User: The target is an HNH nuclease domain-containing protein from Mycoplasmopsis columbina.

Target sequence: MQINRDKALALWEKHYGYRTEAKDFAGRIMYKNAYGNQDSDYGWNIHHIFPVAKGGTNIEHNLVCANIETNWEAGDKINFWANGRLFSVQKVEAINDRKAYEIFELEN

Starting antibody Fv: VH: QVQLKESGPGILQPSQTLSLTCSFSGFSLSDVDTVLSWIRQPSGKGLEWLAHILWSDKKYYNPSLKSRLKISKDTSNNQVFLKITSVDTADTATYYCVQILKHYWGQGTSVTVSS VL: DIVLTQSPGSLAVSLGQRATISCRASESADFVELDYVHWYQQKPGQPPKLLIYRGSTRASGIPDRFSGSGSRTDFTLTINPVEADDVATYYCQQDGENYVTFGAGTKLEIK

A model of the two together, with the target as the first chain:
């Protein structure tokens, strides 16, 4: 389920400032004005670092902007390939007494 | 057919507050890609960026001037405003309103701070 | 802040010759592997006019004798051949994260 559009755009501005073009963690291009646009190669939405299906939340540290294709490739997985690169979701130090997760690229 | 037009007081005295207005057409502050900026240029000198305002009302300021600057907007009237407090002669310049990511510049408005 | 150092500060070039203007950034002027350095021309009494954006892309209506090259920290504007109408001041600009800086400018004259 998508995060509210205004909240998604606020996350974009937090992570990318005033930029209208950025790359996600897998190196795919996103356009700010293409939020939720599945018909664009540059469409993006919010990706949960720790998947909602596994208990991930909408806490801001658990959210990133990702190209829709990258989000599909990641799915609900902890280990996944996206854009030809291998990633793993791993627990990191707690932030504000909450469990925190980050996406790490694995070397082959 | 993007147009931007600056207006201001022309002449101020030191210690007054400079108020500038940018009126524009051909784009909207409700567009998520819109960034409006103020840039100034003293006569015969280089360009100095002052501030940005985004569609979301997020604001960015030149750190060396931040304590004196206030940017704001009126989305429904297609206007952006800048205030510079406690002016002195160093604030004498041409002031430009710029749609910075699209590189559209207004004509500029001349402001003189006269002692 | 990313400081942009333009060189030279002024340049006198014969008609028909090549002019080369350099802009060096104190740190990389790219964002997510995209360069955010632009070149402007300014004539007296006018606002700056965009020539080149994102390092090397010519703006609409700009003749191909203007070209941009470089990446990351080192950028070059080339005018070849120089024409009389090119007498102006040239600025590089970066608009990396959340703020803008300009080079100090290069005045081009015909000798």
């Amino acid at each position: 389920m998508q995060i509210n559009r205004d909240k998604a755009l606020a996350l974009w501005e937090k992570h990318y400032g005033y930029r209208t073009e950025a790359k996600d963690f897998a190196g795919r291009i996103m356009y700010k004005n293409a939020y939720g646009n599945q018909d664009s190669d540059y469409g993006w939405n919010i990706h949960h670092i720790f998947p909602v299906a596994k208990g991930g939340t909408n806490i801001e540290h658990n959210l990133v902007c990702a190209n829709i294709e990258t989000n599909w490739e990641a799915g609900d997985k902890i280990n996944f390939w996206a854009n030809g690169r291998l990633f793993s979701v791993q627990k990191v130090e707690a932030i504000n007494d909450r469990k925190a997760y980050e996406i790490f690229e694995l070397e082959n | 057919q993007v147009q931007l037009k600056e207006s201001g007081p022309g002449i101020l005295q030191p210690s007054q507050t400079l108020s500038l207005t940018c009126s524009f057409s051909g784009f909207s502050l409700s567009d998520v890609d819109t960034v409006l900026s103020w840039i100034r240029q003293p006569s015969g000198k280089g360009l100095e960026w002052l501030a940005h305002i985004l569609w979301s009302d997020k604001k960015y300021y030149n750190p060396s001037l931040k304590s004196r600057l206030k940017i704001s907007k009126d989305t429904s009237n297609n206007q952006v405003f800048l205030k510079i407090t406690s002016v002195d002669t160093a604030d004498t310049a041409t002031y430009y309103c710029v749609q910075i990511l699209k590189h559209y510049w207004g004509q500029g408005t001349s402001v003189t701070v006269s002692s | 802040d990313i400081v942009l150092t333009q060189s030279p500060g002024s340049l006198a070039v014969s008609l028909g010759q090549r002019a080369t203007i350099s802009c060096r950034a104190s740190e990389s002027a790219d964002f997510v592997e995209l360069d955010y350095v632009h070149w402007y021309q300014q004539k007296p009494g006018q606002p700056p006019k965009l020539l080149i954006y994102r390092g090397s892309t010519r703006a609409s209506g700009i003749p191909d004798r203007f070209s941009g090259s470089g990446s990351r920290t080192d950028f070059t504007l080339t005018i070849n051949p120089v024409e009389a109408d090119d007498v102006a001041t040239y600025y590089c600009q970066q608009d990396g994260e959340n703020y803008v800086t300009f080079g100090a400018g290069t005045k081009l004259e015909i000798k």

All structures and binding changes here come from a model's predictions, not from measurement.

The first trial is L:V32->N in CDR-L1, numbering sequentially along the light (L:) and heavy (H:) chains. The valine rests against target K23. What happens?

Expert: Predicted binding is stronger, and this becomes the incumbent. L:N32 touches target A22 and K23 and hydrogen-bonds to the K23 backbone. Its amide probably satisfies a polar group on this strand that valine cannot.

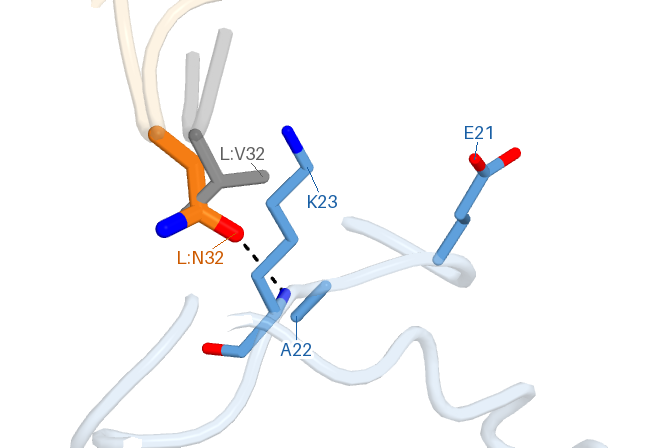
L:V32->N beside target E21, A22 and K23, with the old side chain gray, the new one orange and the target blue. Each close-up shows one of several predicted models, with close polar atoms joined by dashes; a bond that most other predictions lack is treated as absent in the text.

User: What about L:F31->W? The phenylalanine lies against target Y16 and R19.

Expert: The modelled interface deteriorates. Tryptophan keeps both partners and contacts appear elsewhere, though L:N98 loses target G17. The larger ring may fit less well, but the contacts give no clear explanation.

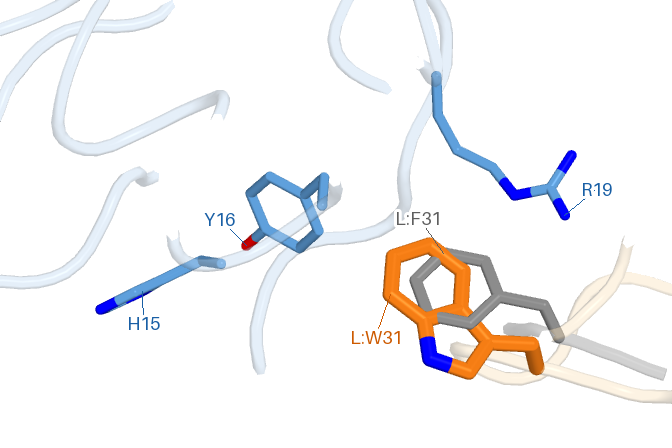
L:F31->W with target H15, Y16 and R19.

User: Next is L:N32->L + L:E33->D. The asparagine holds target A22 and K23, and the glutamate forms a salt bridge with K23.

Expert: Predicted binding is much weaker. Aspartate keeps the salt bridge, while leucine touches only K23. The lost backbone hydrogen bond is a plausible cause, though the shorter acid could contribute.

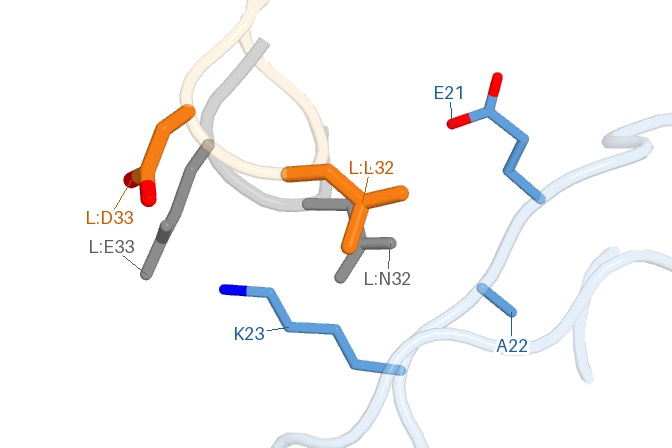
L:N32->L + L:E33->D near target E21, A22 and K23, with the old binder laid onto the new pose.

User: And H:L101->N + L:F31->D? The CDR-H3 leucine contacts target Y18, and the phenylalanine meets Y16 and R19.

Expert: The pair is computed to be unfavorable. H:N101 touches target T20 instead, L:D31 only grazes K23, and L:N32 loses its backbone hydrogen bond. Both changes remove nonpolar surface that probably suits the target's tyrosines.

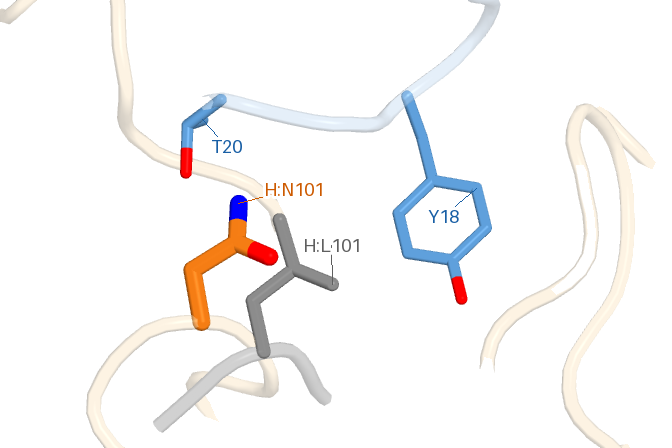
H:L101->N with target Y18 and T20.

User: In CDR-L3, L:D95 hydrogen-bonds to target Y18 and R19 and forms a salt bridge with R19, which L:E97 brushes. What does L:D95->L + L:E97->Y do?

Expert: The modelled interface deteriorates sharply. The model cannot place this variant reliably, so its contacts are unknown. Removing two acids near an arginine may be costly.

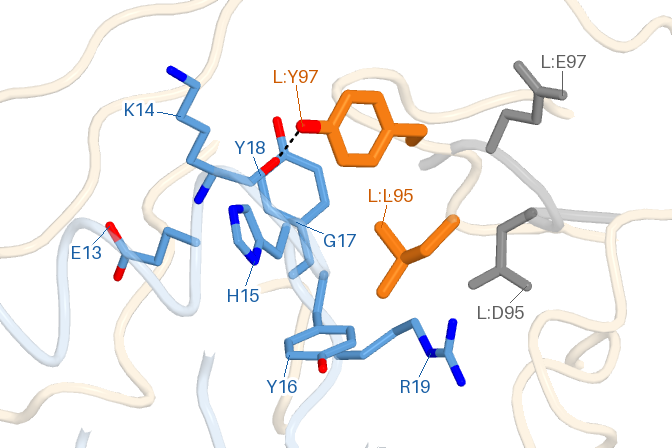
L:D95->L + L:E97->Y beside the target stretch from E13 to R19.

User: How about H:W55->Q + L:V100->L? The CDR-H2 tryptophan touches target L9 and hydrogen-bonds to E13, while the CDR-L3 valine scarcely reaches Y18.

Expert: Together they make predicted binding stronger, and both enter the incumbent. H:Q55 has no lasting contact with the target, but L:L100 now sits against Y18. Leucine's extra reach could explain the gain, though neither change is tested alone.

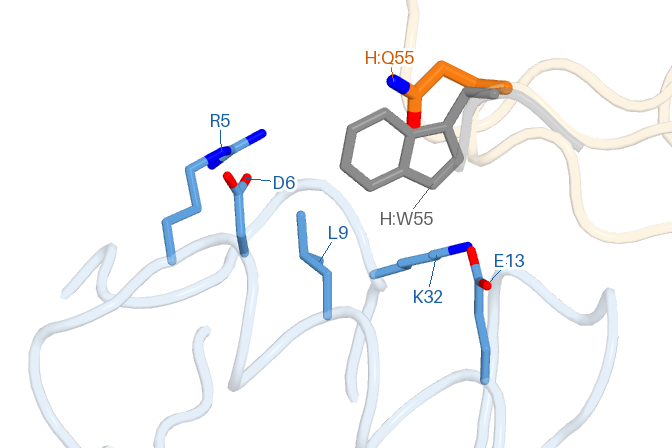
H:W55->Q with target R5, D6, L9, E13 and K32.

User: The next trial is L:D95->I + L:E97->V. The aspartate bonds to target Y18 and R19, and the glutamate skims R19.

Expert: This is computed to be highly unfavorable. L:I95 keeps contact with Y18 and the backbone bond to R19, but loses the hydrogen bond to Y18. L:V97 only brushes Y16 through Y18, and L:Y36 and L:G96 let go of R19. This patch seems to prefer polar partners.

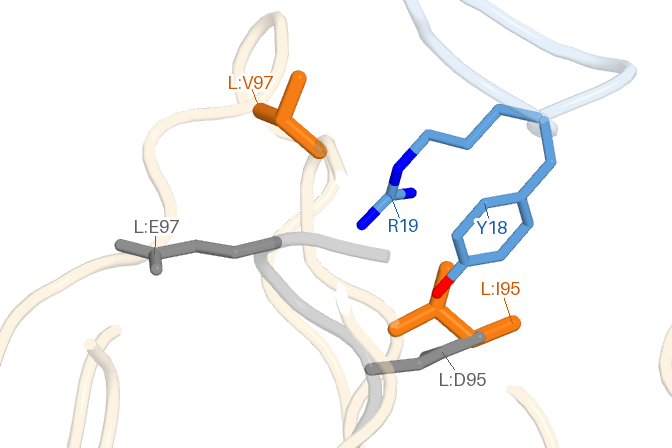
L:D95->I + L:E97->V with target Y18 and R19.

User: What of L:V37->L + L:D95->E? The CDR-L1 valine has no consistent target contact, and the aspartate engages Y18 and R19.

Expert: Predicted binding is weaker. L:L37 stays out of contact. L:E95 still touches Y18 and R19 but no longer hydrogen-bonds to Y18, and the bonds from L:G96 and L:N98 also go. Aspartate's length may matter as well as its charge, although L:L37 could act indirectly.

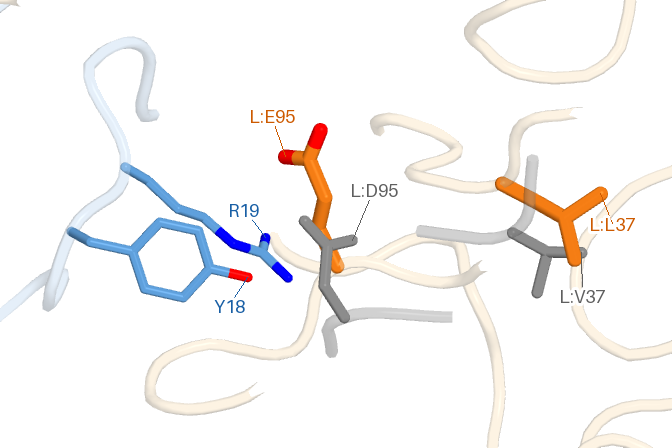
L:V37->L + L:D95->E with target Y18 and R19.

User: H:S56 in CDR-H2 hydrogen-bonds to target E13. What follows from H:S56->G?

Expert: The modelled interface deteriorates markedly. Glycine makes no stable target contact, and H:D33 also loses target N33. The serine hydroxyl likely anchors the loop to the E13 carboxylate, and glycine may add unhelpful flexibility.

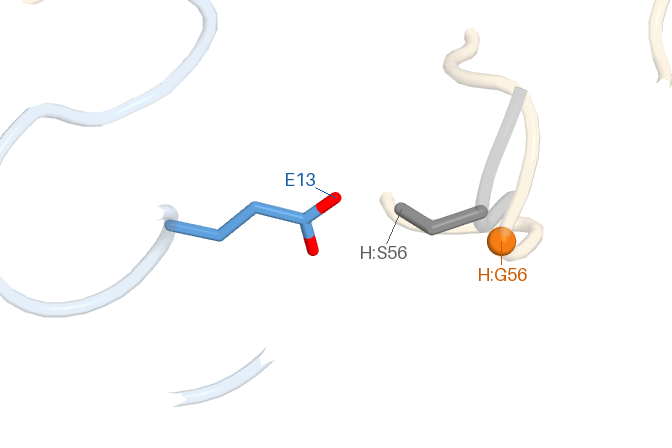
H:S56->G beside target E13.

User: Now H:Q55->W + H:L101->R. The glutamine is largely clear of the target, and the leucine lies against Y18 and T20.

Expert: Predicted binding is far weaker. Tryptophan regains L9 and E13, and arginine keeps Y18 and T20, but L:N98 loses its bond to the Y18 backbone. A charged group may be poorly accommodated where leucine sat, though the tryptophan could share the cost.

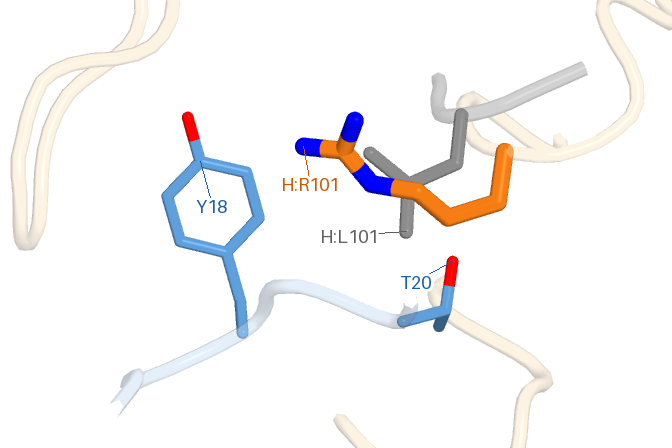
H:L101->R with target Y18 and T20.

User: And H:Q55->W + H:Y60->F? The glutamine has no regular partner, and the CDR-H2 tyrosine touches target G17.

Expert: The combination is computed to be unfavorable. Tryptophan again reaches L9 and E13, and phenylalanine still meets G17. The contacts do not explain the decline, but they show that adding contacts need not help.

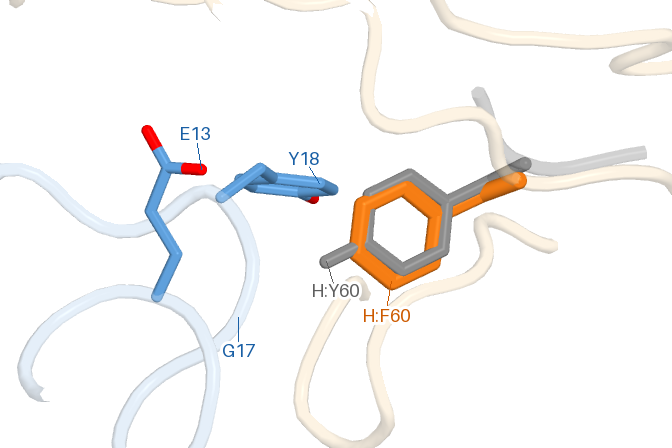
H:Y60->F with target E13, G17 and Y18.

User: Consider L:G96->A + L:E97->N. The glycine's backbone hydrogen-bonds to target R19, which the glutamate just brushes.

Expert: The modelled interface improves, making this the incumbent. Both positions keep their contacts, while H:I100 gains target Y18 and L:N98 gains G17. Alanine may stiffen CDR-L3 in a useful shape while asparagine keeps it polar, but their effects cannot be separated.

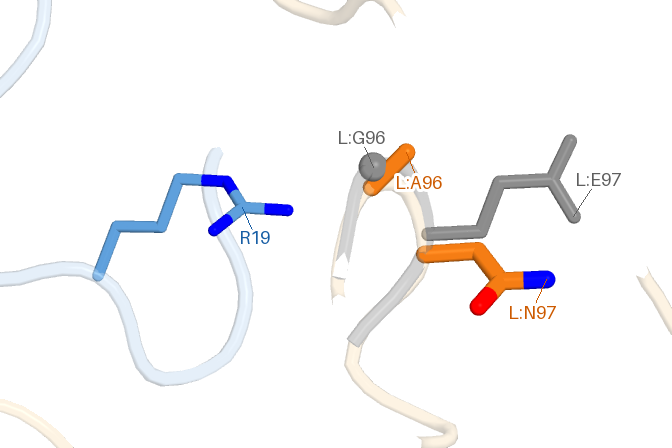
L:G96->A + L:E97->N beside target R19.

User: What about L:F31->L + L:N32->D? The ring contacts target Y16 and R19, and the asparagine contacts A22 and bonds to the K23 backbone.

Expert: Predicted binding becomes much weaker. Leucine keeps only R19, and aspartate hardly reaches K23. Aspartate lacks asparagine's side-chain hydrogen-bond donor, which may explain the missing bond, and losing Y16 could add to the cost.

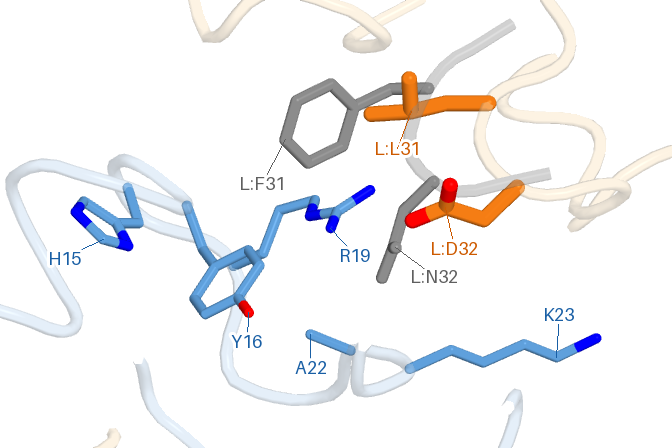
L:F31->L + L:N32->D with target H15, Y16, R19, A22 and K23.

User: Next is H:V35->W + L:N32->D. The CDR-H1 valine touches target Y18, and the asparagine holds A22 and K23.

Expert: These changes are computed to be strongly unfavorable, and no reliable bound arrangement emerges. Tryptophan may crowd Y18, but L:D32 also appears in the previous trial, so bulk cannot be singled out.

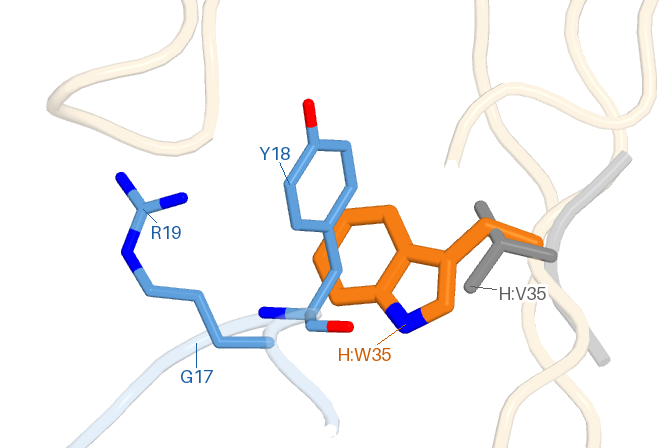
H:V35->W near target G17, Y18 and R19, with the variant laid onto the earlier design's pose.

User: And H:I100->V? This CDR-H3 isoleucine rests on target Y18.

Expert: Predicted binding is essentially unchanged, so the incumbent stays. Valine still touches Y18, suggesting that isoleucine's extra carbon contributes little.

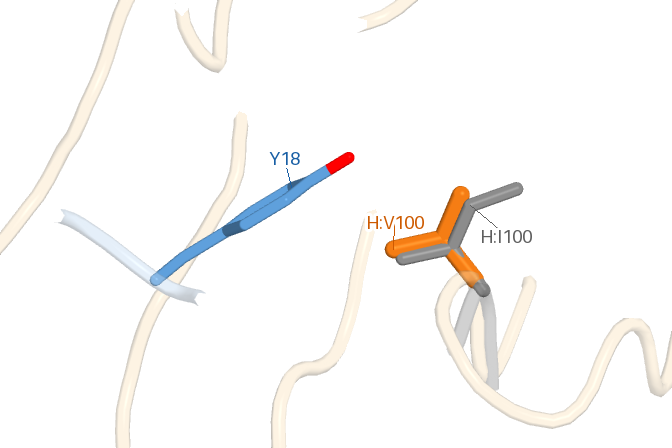
H:I100->V beside target Y18.

User: Which design is best overall, and what does this target want?

Expert: The best carries H:W55->Q + L:V32->N + L:G96->A + L:E97->N + L:V100->L. Its predicted binding is much stronger than the starting design's, and its interface is modelled with confidence.

Final sequences: VH: QVQLKESGPGILQPSQTLSLTCSFSGFSLSDVDTVLSWIRQPSGKGLEWLAHILQSDKKYYNPSLKSRLKISKDTSNNQVFLKITSVDTADTATYYCVQILKHYWGQGTSVTVSS VL: DIVLTQSPGSLAVSLGQRATISCRASESADFNELDYVHWYQQKPGQPPKLLIYRGSTRASGIPDRFSGSGSRTDFTLTINPVEADDVATYYCQQDANNYLTFGAGTKLEIK

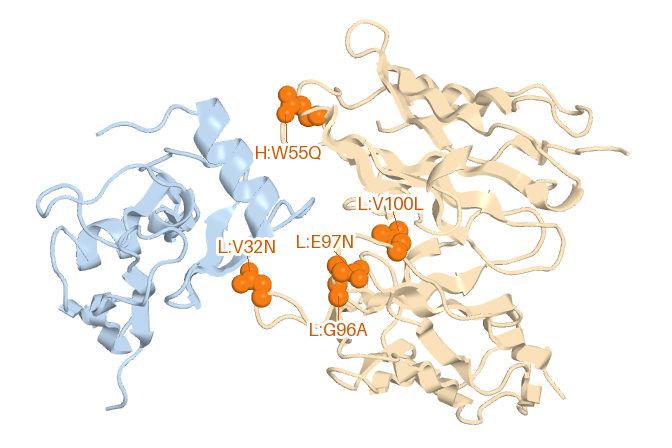
The whole final complex, with the target pale blue, the binder pale orange and the side chains that differ from the start as orange spheres.

The predictions favor surrounding target Y18 with moderately sized nonpolar side chains: H:V35, H:L54, H:L101, L:L100 and isoleucine or valine at H:100, alongside H:H52. Hydrogen bonds from L:D95, L:N98 and the L:A96 backbone secure Y18 and R19, while the phenyl ring of L:F31 covers Y16 and R19.

On the target's strand, they favor the L:N32 amide for the K23 backbone, with salt bridges from L:E33 to K23 and L:R54 to E21. On the helix, E13 is best served by the H:S56 hydroxyl. H:K58 bonds to the E13 backbone, and H:V32 and H:D33 hold target K32 and N33, though these three binder positions go untested.

The clearest things to avoid are glycine at H:56 and tryptophan at L:31, each computed to be unfavorable alone. Evidence from paired changes also argues against replacing L:D95 or L:N32, putting polar or charged residues at H:101, shrinking L:F31, or placing tryptophan at H:35 or H:55.